The target is a STAS domain-containing protein from Larsenimonas, possibly a single domain of it. The site is largely helical, with hydrophobic patches bordered by charged side chains, and the binder is a nanobody.

Target sequence: MAESLFSRDGIELTAGDGRLCIAGAPDFDHAADLRNEGVEYLKTLEQGSRLTLDAEGVTNASSATLSVLLEWLRTANAASLEVAGVMLSPTLRGLATVTALDEVFDSV

Starting nanobody: QVQLVESGGGLVQAGGSLRLSCAASRSISGLVSMGWYRQAPGKQRELVADILPGDILNYADSVKGRFTIARDNAKNTAYLQMNSLKPEDTAVYYCNALILRKRLEELWGQGTQVTVSS

Predicted complex (target, then binder):
């Protein structure tokens, strides 16, 4: 069952069943809230739980979203979660590739 | 073996400035990001600022416009320039490095105290 953690300015963050999904066109005005809400959800998961980070719904070349995803990955590693994947929209994958973050996201 | 060493903390009056430095004891292979976190008494550790590949800079809302993060790649050092300091900036500041080797790993410094008096 998915729950809304953040819904503002056309941006949605939903969580449930080991998935943390972000959609819309986030910028750095949204990054801190998105980061913190996702971190709070990750802290509710038991050690060893399977996690998928899903940003396929992000429509802009959002460096803010990449920074949020990286913080969620850092948090997931610290909490010993099993990251099953990081899903990027085509636009986000393009940005990740030019910054070499695709290697980080694909290494999970 | 690799250690992150913070310096530059201390006591400062409100409105003042400090510059924090975080130096790696050795070159870091696989470095993804360097950043600063802080923890005030009774609060959880929070991200202050970090630098991602491609010089993507990220700041907490509470410090935007007052703090500036920079990196000297030749020295494996990250800097945090803190201007217009407020009593609520009082915290232990920790350097963090995120490293990709076989898997994603992180390093933490021991922390440096910043105290802002009113």
């Amino acid at each position: 069952m998915a729950e809304s953690l953040f819904s503002r300015d056309g941006i949605e963050l939903t969580a449930g069943d080991g998935r943390l999904c972000i959609a819309g066109a986030p910028d750095f005005d949204h990054a801190a809230d998105l980061r913190n809400e996702g971190v709070e959800y990750l802290k509710t998961l038991e050690q060893g739980s399977r996690l998928t980070l899903d940003a396929e719904g992000v429509t802009n070349a959002s460096s803010a979203t990449l920074s949020v995803l990286l913080e969620w990955l850092r948090t997931a590693n610290a909490a010993s979660l099993e990251v099953a994947g990081v899903m990027l929209s085509p636009t986000l994958r393009g940005l990740a590739t030019v910054t070499a973050l695709d290697e980080v996201f694909d290494s999970v | 073996q690799v250690q992150l060493v913070e310096s530059g903390g201390g006591l400062v009056q409100a409105g003042g400035s400090l510059r924090l430095s975080c130096a790696a004891s050795r070159s870091i292979s696989g470095l993804v990001s360097m950043g600063w976190y802080r923890q005030a008494p009774g609060k959880q550790r929070e991200l202050v600022a970090d630098i991602l590949p491609g010089d993507i800079l990220n700041y907490a809302d509470s410090v935007k416009g007052r703090f500036t993060i920079a990196r000297d790649n030749a020295k494996n050092t990250a800097y945090l320039q803190m201007n217009s300091l407020k009593p609520e900036d009082t915290a232990v500041y920790y350097c963090n490095a995120l490293i990709l080797r076989k898997r994603l790993e992180e390093l933490w410094g021991q922390g440096t105290q910043v105290t802002v008096s009113s």

Every structure and ranking here is computed, and none has been measured. Numbering runs sequentially along each chain, not by an antibody scheme. Each candidate makes replacements in the nanobody and is compared with the incumbent, the best design so far.

## Candidate 1

Problem: CDR3's E106 forms a salt bridge with target R74. How does E106G fare?

Solution: It ranks higher and becomes the incumbent. Glycine only grazes R74, and the pose shifts. Binder D50 and N58 gain hydrogen bonds to target S67 and S63, while binder Q44 loses its bond to target K43 and L52 loosens. The rearrangement may outweigh the lost bridge.

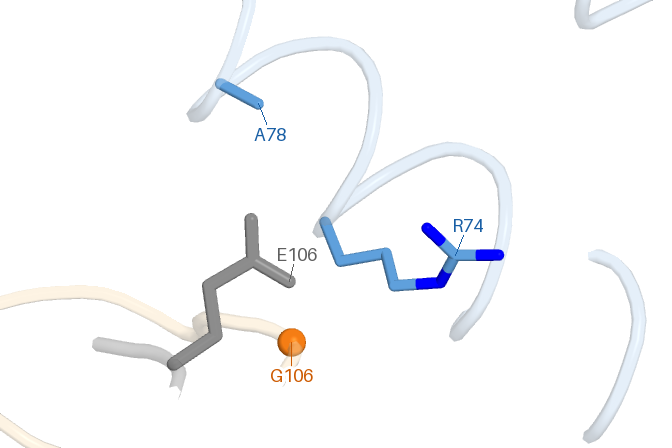
E106G beside target R74 and A78, with the old side chain gray, the new one orange and target residues blue. Throughout, dashed lines are the polar contacts of just the one model drawn; the text goes by what most predictions agree on, which may be fewer bonds.

## Candidate 2

Problem: CDR2's L57 has no steady target contact, and CDR3's L98 rests against target L70 and R74. What does L57M/L98M do?

Solution: The pair ranks higher and is carried forward. M57 also lacks steady contact, while M98 additionally reaches target E71. Flexible methionine may fit this surface better, but neither replacement can be credited alone.

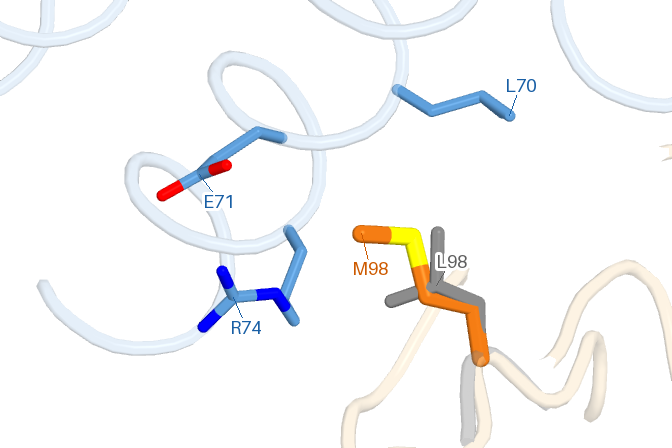
L98M with target L70, E71 and R74.

## Candidate 3

Problem: CDR2's L52 now only brushes target S63, L70 and L101. What follows from L52I?

Solution: The design ranks far lower. Isoleucine settles against L70, but binder N58 loses a hydrogen bond to the backbone of target A64. Branching close to the backbone may disturb CDR2.

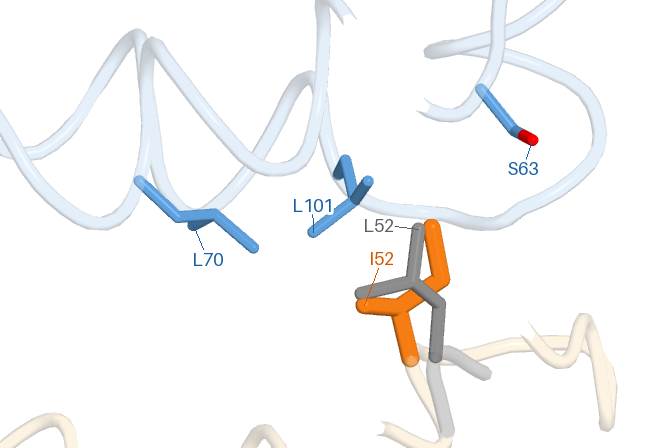
L52I with target S63, L70 and L101.

## Candidate 4

Problem: CDR1's S33 skims target L70, and CDR2's I56 skims target S63 and T99. Where does S33A/I56V rank?

Solution: It is about level, so the incumbent stays. A33 has no steady contact, and V56 keeps the same light ones. Both positions seem to tolerate trimming.

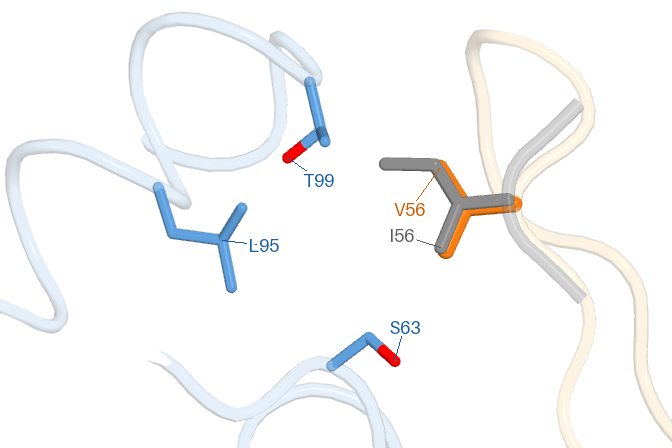
I56V with target S63, L95 and T99.

## Candidate 5

Problem: CDR2's P53 lies against target L101, and binder G106 grazes target R74. How does P53R/G106E compare?

Solution: Ranking higher, it becomes the incumbent. R53 lies along target A100 and L101, hydrogen-bonds to the A100 backbone and forms a salt bridge with target E103. E106 regains its bridge to R74. The pose shifts, bringing binder Y37 against R74 and L52 against target S67 and L70, while D50 and N58 give up the bonds gained in candidate 1. Arginine plausibly suits this acidic edge of a hydrophobic patch, though the gain belongs to the pair.

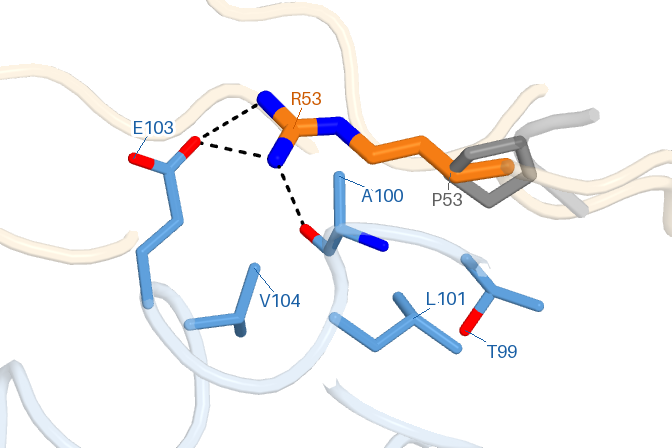
P53R with target T99, A100, L101, E103 and V104.

## Candidate 6

Problem: Binder R53 engages target A100, L101 and E103. What happens with R53L?

Solution: It ranks far lower. Leucine still touches A100 and L101, and binder L100 gains contact with target S107, but the hydrogen bond and salt bridge disappear. Arginine's charged tip therefore appears to matter beyond its packing.

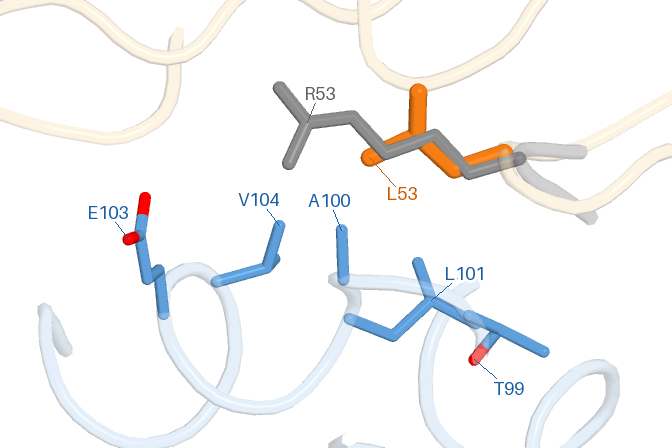
R53L with target T99, A100, L101, E103 and V104.

## Candidate 7

Problem: Binder E106 again pairs with target R74. How does the shorter acid of E106D fare?

Solution: Far lower is where it ranks, although the salt bridge survives. Elsewhere, binder K64 loses its hydrogen bond to the backbone of target F28, and binder D61 no longer crowds the like-charged target D33. Bridging with a shorter side chain may strain the fit, a cost glycine would escape by making no bridge.

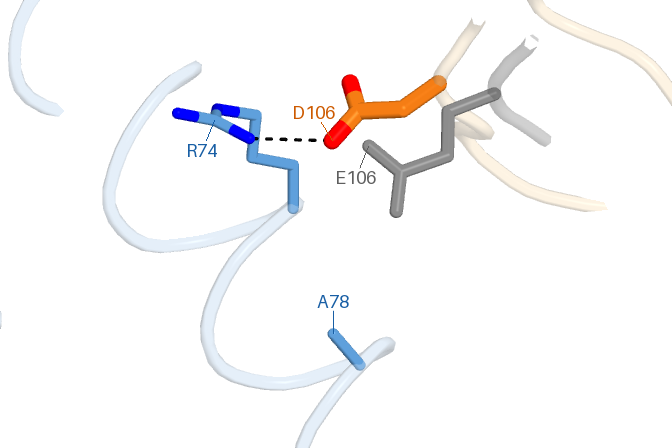
E106D with target R74 and A78.

## Candidate 8

Problem: Binder M57 makes only glancing contact with target F28. What is the effect of M57A?

Solution: The candidate ranks far lower. Alanine brushes F28 too, so the contacts do not explain the drop. A larger side chain may support CDR2's shape.

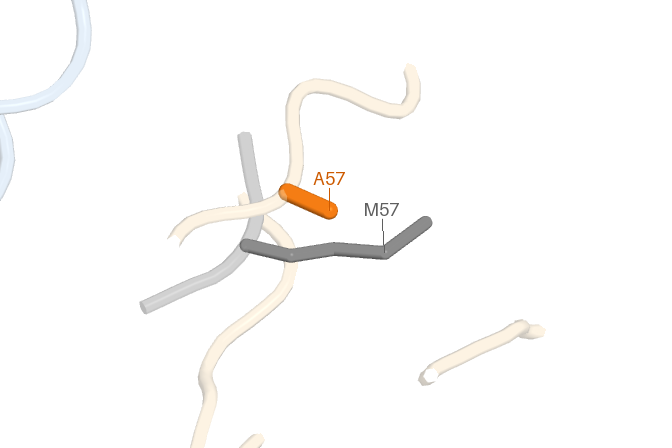
M57A, with no target residue close enough to be drawn.

## Candidate 9

Problem: CDR2's G54 skims target T99, and CDR3's L104 nestles against target L73 and V104. What does G54H/L104D do?

Solution: Together they rank far lower. H54 meets T99 and hydrogen-bonds to the backbone of target V98, but D104 has no steady contact. The pose shifts, and despite gains elsewhere, binder Y37 loses its hydrogen bonds to target E71 and R74. Putting a charge at a hydrophobic patch is the likelier cause, though it is not tested alone.

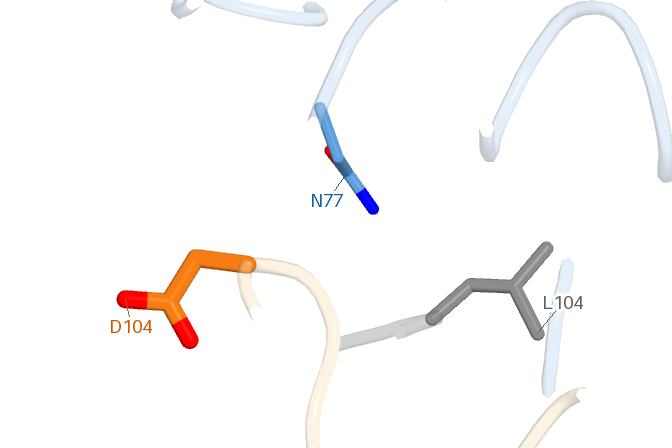
L104D near target N77, with the old binder laid onto the new pose.

## Candidate 10

Problem: Binder S33 lightly touches target L70, and CDR3's L100 sits against target E103 and V104. Where does S33D/L100F land?

Solution: It ranks far below the incumbent. The new aspartate makes no steady contact, while F100 extends to target S107. Binder L104 loses its packing with target V104, as does binder Y37 with target E71. The ring may displace its neighbors, or the acid may be unwelcome near E71.

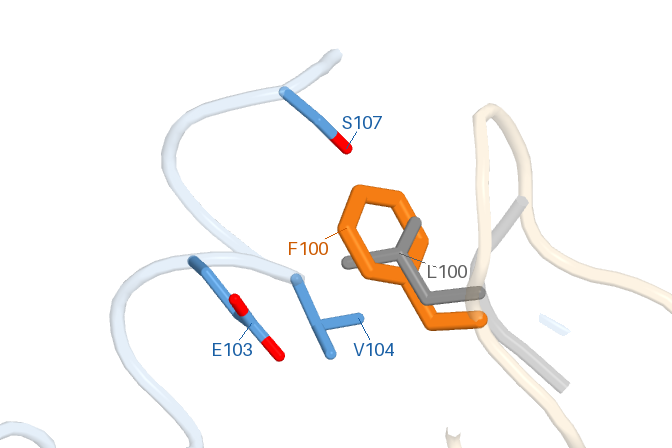
L100F with target E103, V104 and S107.

## Candidate 11

Problem: CDR2's N58 hydrogen-bonds to target R35 and touches target S67, while binder E106 bridges to target R74. How does N58Q/E106K rank?

Solution: It falls far lower. Q58 trades R35 for hydrogen bonds to S67 and the target A64 backbone, and meets target F28. K106 bridges to target E71 but sits near the like-charged R74. The pose shifts, and binder Y37 loses hold of E71. Repulsion from R74 is a plausible cause, but the glutamine may contribute.

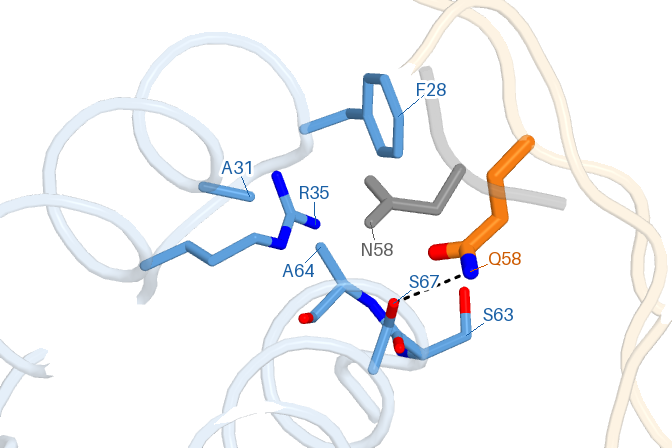
N58Q with target F28, A31, R35, S63, A64 and S67.

## Candidate 12

Problem: Binder R53 bonds to the target's A100 backbone and E103 side chain. What comes of R53Y?

Solution: The design ranks far lower, and its placement on the target is too uncertain to read contacts from. Like leucine, tyrosine has no positive charge for E103, which may be the reason.

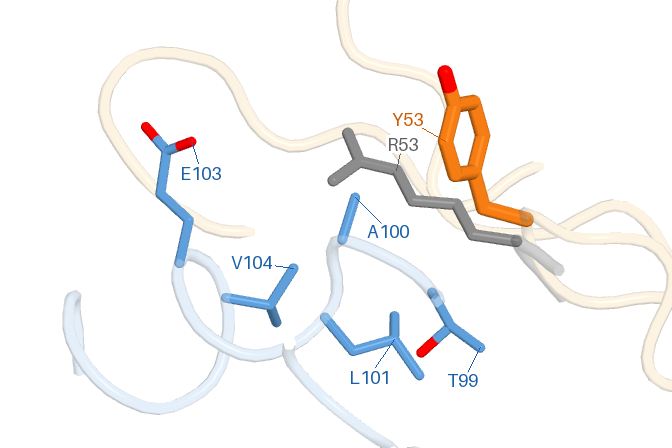
R53Y with target T99, A100, L101, E103 and V104.

## Candidate 13

Problem: Binder M98 rests against target R74, and R53 pairs with target E103. How does R53Y/M98E fare?

Solution: This too ranks far lower, with no reliable placement. An acid near R74 does not rescue the tyrosine, and its own effect remains unknown.

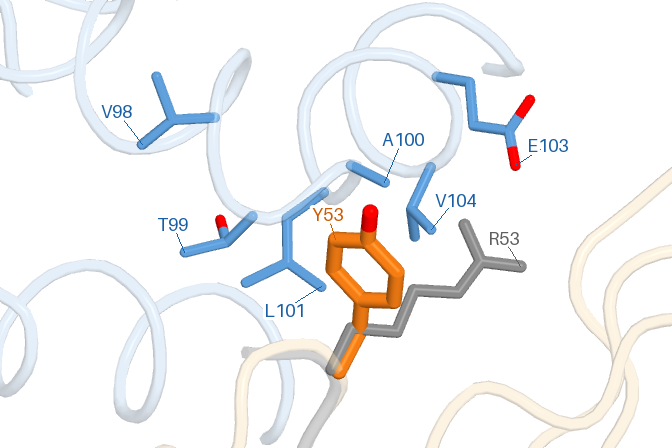
R53Y with target V98, T99, A100, L101, E103 and V104, the variant laid onto the earlier design's pose.

## Candidate 14

Problem: Binder S33 and G54 just reach target L70 and T99, respectively. What does S33R/G54Y change?

Solution: The ranking hardly moves, and the incumbent stays. R33 lies against L70 and bridges to target E71, but approaches the like-charged target R74. Y54 leans on T99, and binder D50 hydrogen-bonds to target S67. Attraction and repulsion may roughly cancel.

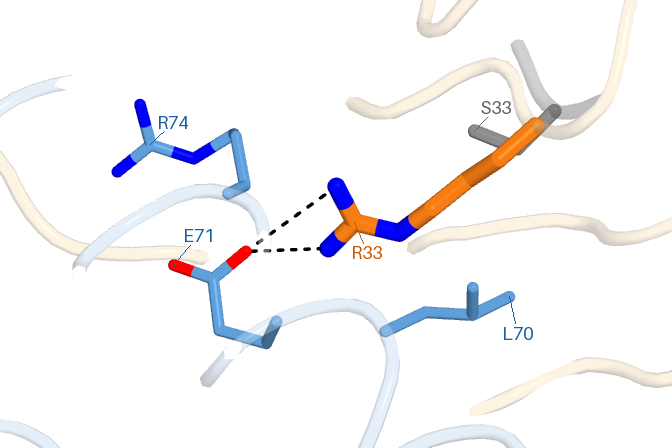
S33R with target L70, E71 and R74.

## Candidate 15

Problem: Binder R53 bridges to target E103, and M57 brushes target F28. Where does R53L/M57L rank?

Solution: It ranks far lower. L53 keeps only the packing against target A100 and L101, and L57 still brushes F28. R53L alone also drops sharply, so this says little about position 57.

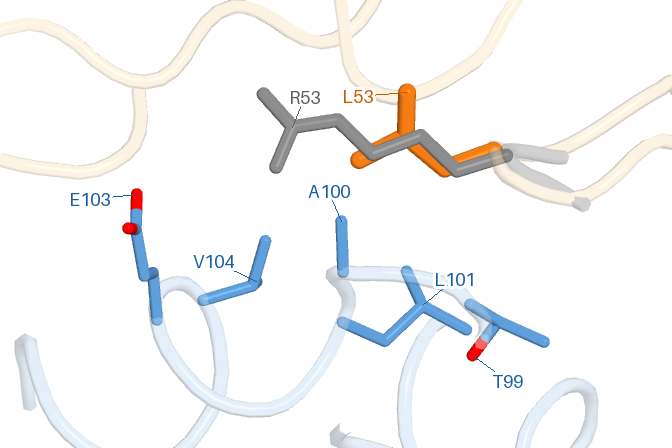
R53L with target T99, A100, L101, E103 and V104.

## Candidate 16

Problem: Binder L52 lies against target S67 and L70, and L100 against target E103 and V104. What results from L52P/L100F?

Solution: The pair ranks far lower. P52 keeps L70 but loses S67, and F100 again reaches target S107. Proline may distort CDR2, although L100F appears in both this drop and candidate 10's and could share the blame.

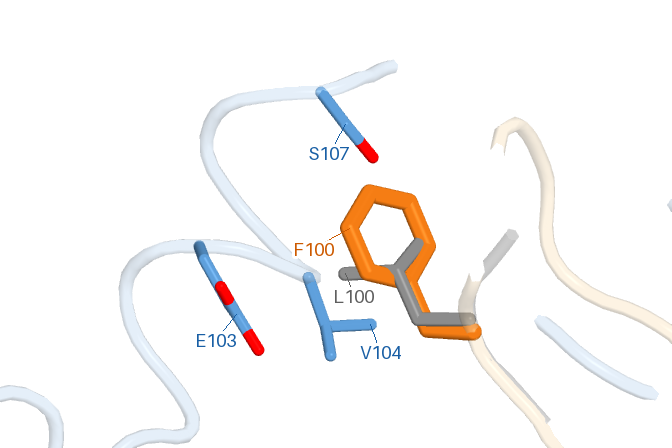
L100F with target E103, V104 and S107.

## What the target wants

The best design is candidate 5, which carries P53R/L57M/L98M, with E106 restored. It ranks far higher than the start, and its interface is predicted with confidence.

Final nanobody: QVQLVESGGGLVQAGGSLRLSCAASRSISGLVSMGWYRQAPGKQRELVADILRGDIMNYADSVKGRFTIARDNAKNTAYLQMNSLKPEDTAVYYCNAMILRKRLEELWGQGTQVTVSS

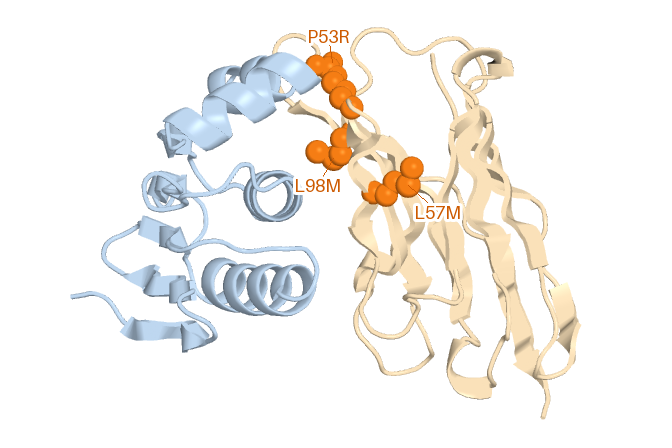
The final complex, with the target pale blue, the binder pale orange and side chains that differ from the start as orange spheres.

The predictions favor a hydrophobic center flanked by matched charges. Binder V32, L52, L100 and L104 cover the patch formed by target L70, L73 and V104, and leucine remains the best-supported choice at the latter three positions. At one edge, arginine at binder 53 reaches target E103 and the A100 backbone. At another, binder Y37, M98 and E106 surround target R74, with Y37 also bonding to target E71. Glutamate suits 106 alongside R53, although glycine ranks higher in the starting context. Binder N58 hydrogen-bonds to target R35, and methionine is favored over alanine at 57 despite little contact. Binder positions 33, 54 and 56 tolerate some variation.

The predictions disfavor leucine or tyrosine at 53, isoleucine at 52, alanine at 57 and aspartate at 106. Proline at 52, phenylalanine at 100, aspartate at 104 and lysine at 106 are also suspect, though each is tested only in pairs. Extra contacts alone do not ensure a higher rank.